User: How can a small protein grip a site that combines exposed strand backbone, a glycine-rich turn and helices full of charged side chains? The target is prefoldin subunit alpha from the TACK group of archaea, and the binder is a 73-residue minibinder.

Target: MSEDNIAFLQSLYKYLLDEYNRLNLLKSDLERSIETLKALSKSSEENIGPLILPISTFISLFVEAAKAREVLVLMGGNVYAKMGPEEALKQMKERLEEVNEGIREVSNNLAKVQIELENAQRMVRRAR

Starting binder: MKLEELPAPLDDEGTWAELIMPEEQAEELKKFLKEKGLTLKDFFKMFKKAQKKNRGSPDISFKEVLESPKDVK

The predicted pose of the binder on its target:
């Protein structure tokens, strides 16, 4: 009974810790994406160029002016959304807020489970 | 695999994008939307709901999106 409760809490703690780590990796990825999109937003409102784009060892394209007009945003489920960098930036900032909320929720649950686990382990030691 | 582009409004404020997915999946979506009387805007709301439930992660199946409610609070 008490040993089963400890095993349950340990499993829950490990699940939450794995989720915490996953969300922090996602957060870092979103932060890098946001910084890239900020740079693209500046470039897309101004022509960038002239550029030399290599095709092969002997041939390159000379592009006098270019605009980065669209990016592909992964939505999930084999779905992408093609949009301008400014729109993508808005979408990624919104996604980051949801990830941050998730991290806070998981962090709070980790703290609660850790306390419950410590209490359960203390109770077993006292009964022995 | 052949891809299809579906123009969709993303919000009520005039933001929109082209949704890109495999052609067979796009046909499945169109059939689902017609049968349920839903729009692509509704589909995007369902997507946002599924993403929020998954704490912002894009690791969501297409089936999970179709099972999500369109109303997001």

Expert: Binding must repay the cost of stripping water from those polar groups. The starting binder pairs a strand with target Y80 and K82, lays a helix over target M75, and runs a loop past target G77. All structures and binding effects here are computed predictions, with no laboratory measurement behind them.

User: What do the binder mutations K52I/P58G do?

Expert: Predicted affinity falls sharply. I52 still meets target E98 but cannot complement its charge. Loop residue P58 rests against target L74, which glycine only grazes, and binder salt bridges to target K90 and E19 disappear. A floppier loop may contribute. The start remains the working design.

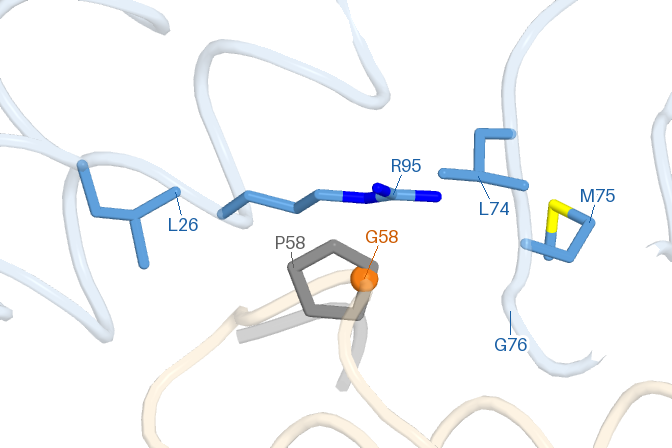
P58G near target L74, M75 and G76, with the old side chain gray, the new one orange and target residues blue. These views use one predicted model apiece and draw its polar contacts as dashes; a bond that most other predictions lack is treated as absent in the text.

User: What about F44W/I60F?

Expert: This design is predicted to bind more tightly. In the second helix, W44 keeps the contact with target M75 and extends to Q91. In the loop, F60 retains its backbone hydrogen bond to target G77 and now covers G76 and G77. Glycines leave backbone exposed, which plausibly suits a flat ring. Both mutations enter the working design.

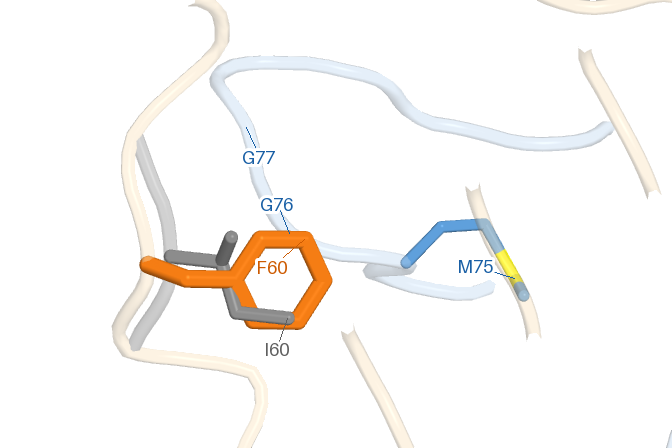
I60F beside target M75, G76 and G77.

User: And L10I/F47V?

Expert: Predicted affinity rises. Loop residue 10 touches target E87 either way. Helical F47 spans target M75, G76 and V79, whereas valine reaches only M75. Binder F43 now meets target V79, and binder Q51 regains a hydrogen bond to the target's M75 backbone. A smaller residue may let its neighbours settle, though neither mutation is isolated. Both are carried forward.

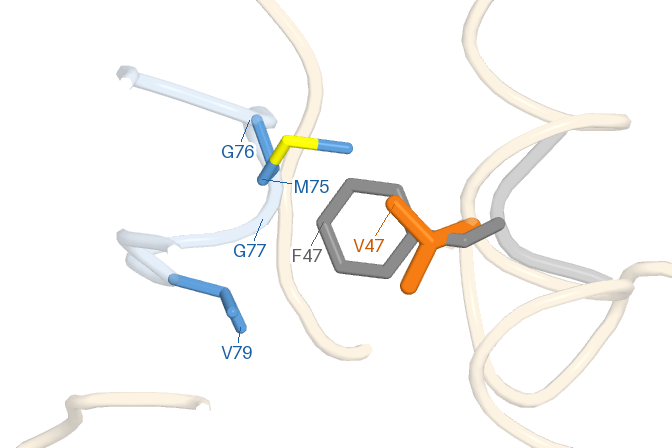
F47V with target M75, G76 and V79.

User: How does K41L/R55F compare?

Expert: Predicted affinity is essentially unchanged, so the working design stays. Helix position 41 makes no lasting contact either way. Loop residue 55 gives up salt bridges to target E19 and E105, but lies against G102 and E105 and forms a backbone hydrogen bond with V99, perhaps an even trade.

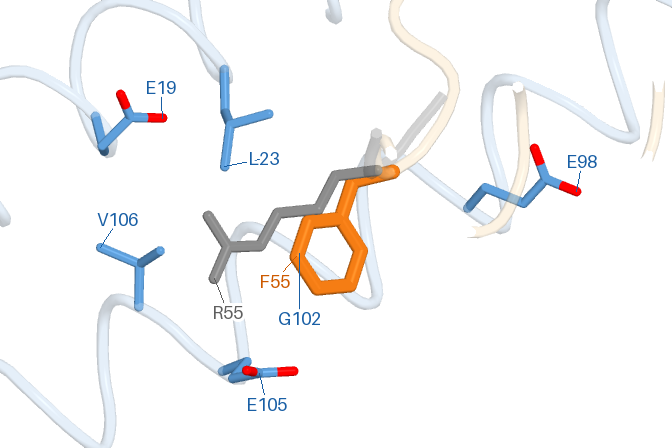
R55F among target E19, L23, G102 and E105.

User: What happens with A17V/F43M?

Expert: The design ranks far lower and is dropped. On the strand, V17 fits more closely against target A81 and M83, but M43 loses phenylalanine's contact with target V79. Binder Q25 also loses its hydrogen bonds to target N78, suggesting a disturbed fit around the turn.

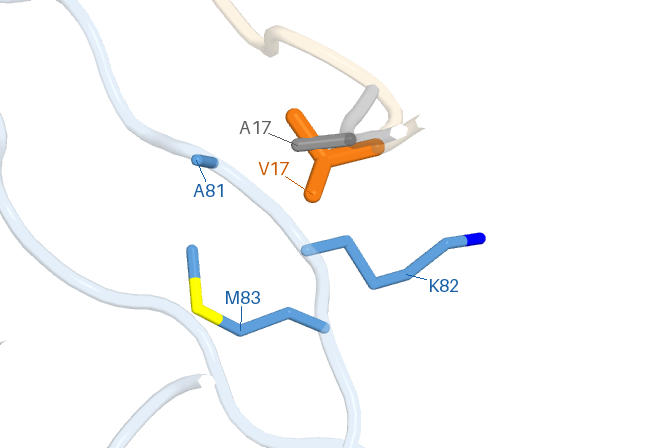
A17V beside target A81, K82 and M83.

User: And P58E/F62D?

Expert: Predicted affinity is far lower, with no reliable placement of the binder, so neither is kept. Originally P58 touches target L74, while F62, in the third helix, skims target G77. Charging these nonpolar positions could disrupt the interface or the binder's fold.

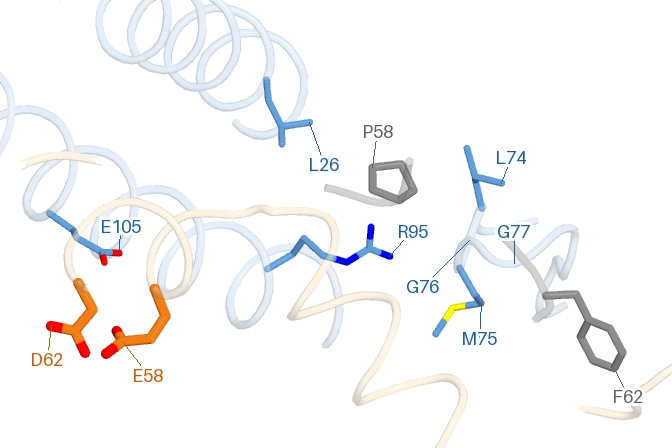
P58E/F62D laid onto the earlier pose, near target L74, G76 and G77.

User: What does E4V/R55F do?

Expert: It ranks about level and is not adopted. Position 4, on the first strand, has no steady target partner before or after. F55 again trades its salt bridges for contact along the target helix, here at E101, G102 and E105, so arginine's charge appears dispensable.

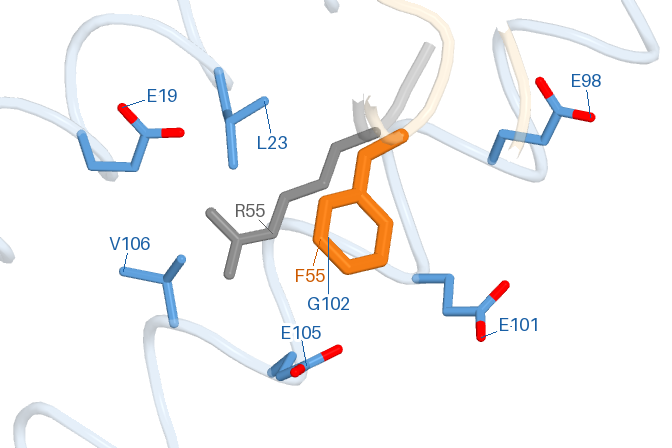
R55F with target E19, E101, G102 and E105.

User: How about E18F/V65I?

Expert: Predicted affinity holds steady, as does the working design. F18 preserves both the backbone hydrogen bond and the side-chain contact with target K82; strand pairing needs no particular side-chain charge. In the third helix, I65 only brushes the target's turn, much like valine.

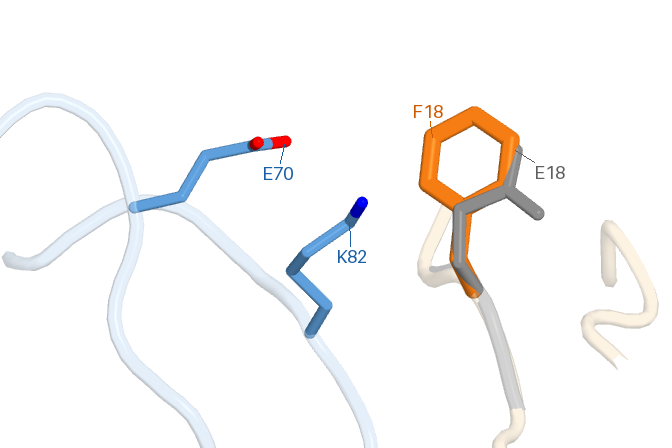
E18F near target E70 and K82.

User: And G56N/F60D?

Expert: This design is predicted to bind much more weakly and is discarded. Unlike glycine, loop residue N56 hydrogen-bonds to target R95 and E98. However, D60 loses both the cover over target G76 and G77 and the backbone bond. Aspartate probably prefers water to that uncharged surface, although replacing flexible G56 could also strain the loop.

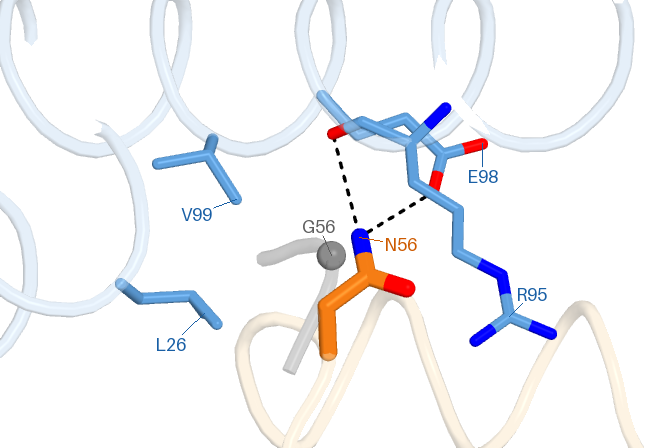
G56N among target R95, E98 and V99.

User: What comes of A17K/R55L?

Expert: Predicted affinity falls, so both are left behind. K17 gains a salt bridge to target E87, but binder I10 loses its contact there. L55 retains only target L23, with neither arginine's salt bridges nor phenylalanine's substitute contacts, which may explain the decline.

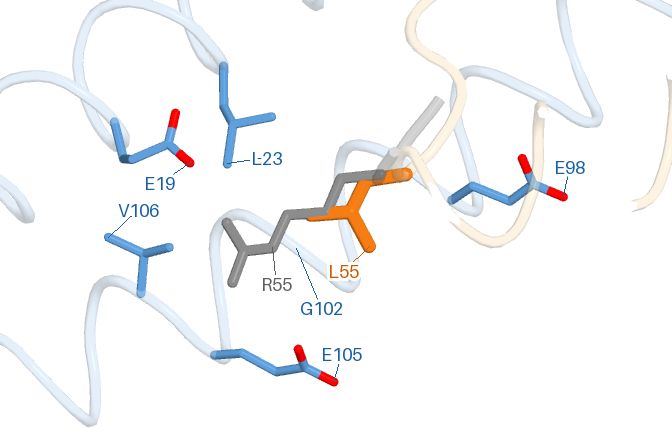
R55L near target E19, L23 and E105.

User: What about E18F/F60Y?

Expert: Predicted affinity is about the same, and the working design stands. F18 again maintains pairing with target K82. Y60 keeps the ring over target G76 and G77 and adds a hydrogen bond to the M75 backbone. Binder Q51 loses its own bond to that backbone, possibly cancelling the gain.

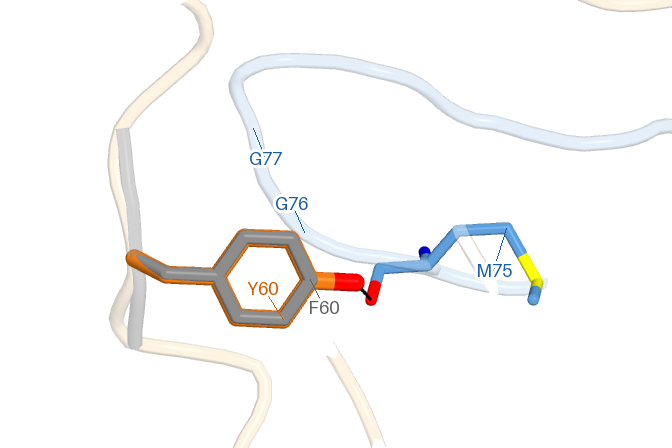
F60Y beside target M75, G76 and G77.

User: And W44F/F60I?

Expert: The design ranks lower, so W44 and F60 stay. F44 no longer reaches target Q91, and I60 keeps its backbone bond but covers only target G76. This reversal supports the larger aromatic pair without showing which member matters more.

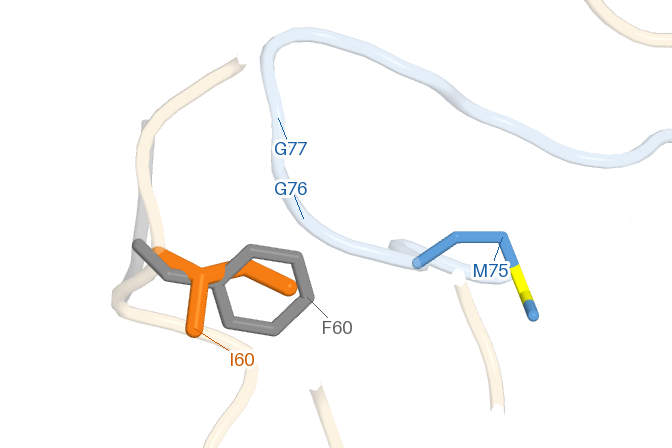
F60I beside target M75, G76 and G77.

User: What does P22K/F43D do?

Expert: Predicted affinity drops steeply, the bound arrangement becomes uncertain, and the pair is set aside. In the working design, P22 ends the strand against target N78, and F43 touches target V79. Burying aspartate beside valine would be costly, but losing the rigid proline may matter too.

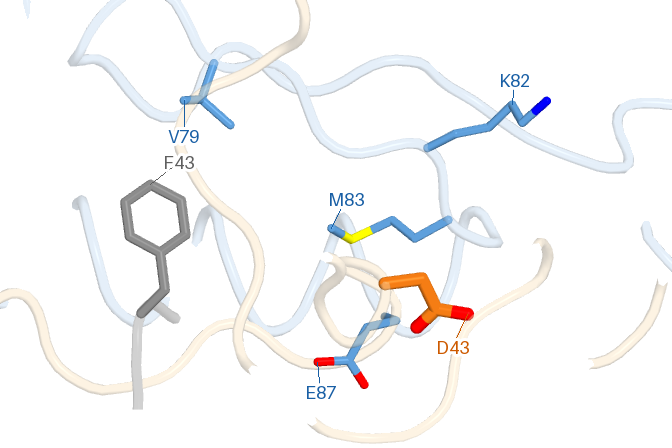
F43D laid onto the earlier pose, near target V79 and M83.

User: How does F62V/V65S fare?

Expert: It is predicted to bind far more weakly and is not retained. Both original residues only skim target G77; V62 now meets target V79, while S65 makes no stable contact. Binder L19 and Q25 lose their holds on target V79 and N78, suggesting that the third helix supports the interface indirectly.

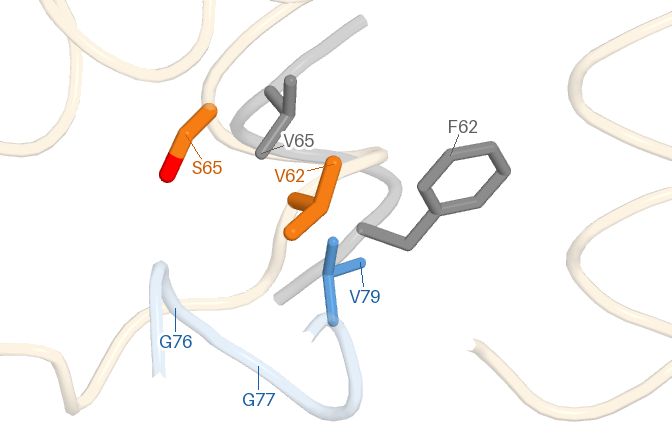
F62V/V65S near target G76, G77 and V79.

User: And E18I/Q25V?

Expert: The ranking hardly moves, and the working design is unchanged. I18 preserves pairing with target K82. In the first helix, V25 gives up glutamine's hydrogen bonds to target G77 and N78. Their loss alone therefore seems unlikely to explain the earlier declines.

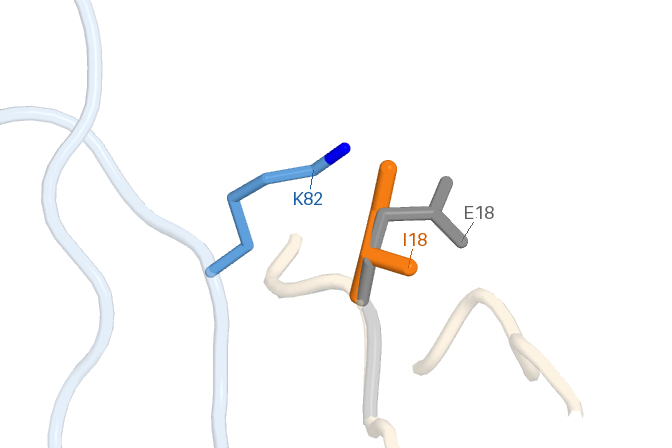
E18I beside target K82.

User: What about W44K/Q51K?

Expert: Predicted affinity is lower, and neither is kept. K44 loses tryptophan's contacts with target M75 and Q91. Nearby in the helix, K51 swaps the hydrogen bond to target M75 for a salt bridge with E98, but sits near positively charged R95. Lost packing and repulsion may both contribute.

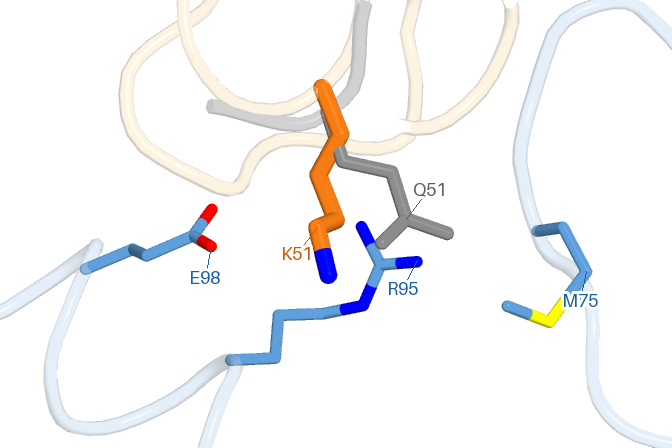
Q51K among target M75, R95 and E98.

User: Which design ranks highest overall?

Expert: The one carrying L10I/F44W/F47V/I60F, which ranks far above the start and has a confidently predicted interface.

Final binder: MKLEELPAPIDDEGTWAELIMPEEQAEELKKFLKEKGLTLKDFWKMVKKAQKKNRGSPDFSFKEVLESPKDVK

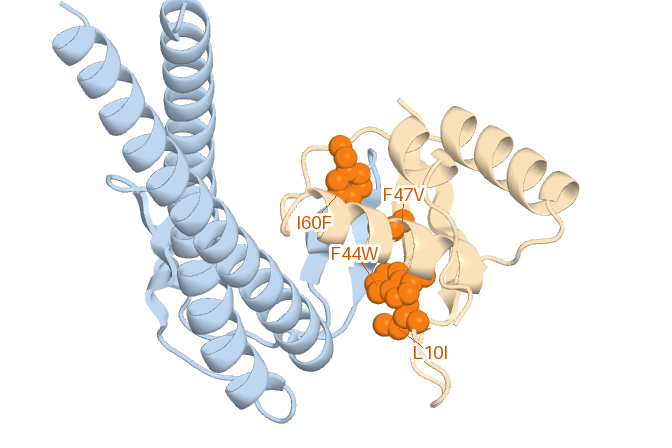
The final complex, with the target pale blue, the binder pale orange and side chains differing from the start as orange spheres.

User: What does this target want from a binder?

Expert: The predictions favor backbone pairing from binder positions 18 and 20 to target K82 and Y80, with freedom in the side chain at 18. They favor nonpolar cover beside that strand: F43 against target V79, W44 and a compact V47 against target M75, and phenylalanine or tyrosine at 60 over the target's glycine turn. Arginine or phenylalanine suits binder position 55.

Paired mutations leave individual blame uncertain, but the predictions favor keeping binder P22, P58 and the hydrophobic bulk at 62 and 65. They disfavor charges at binder positions 43, 44, 58, 60 and 62, and giving up nonpolar contact in exchange for new polar bonds.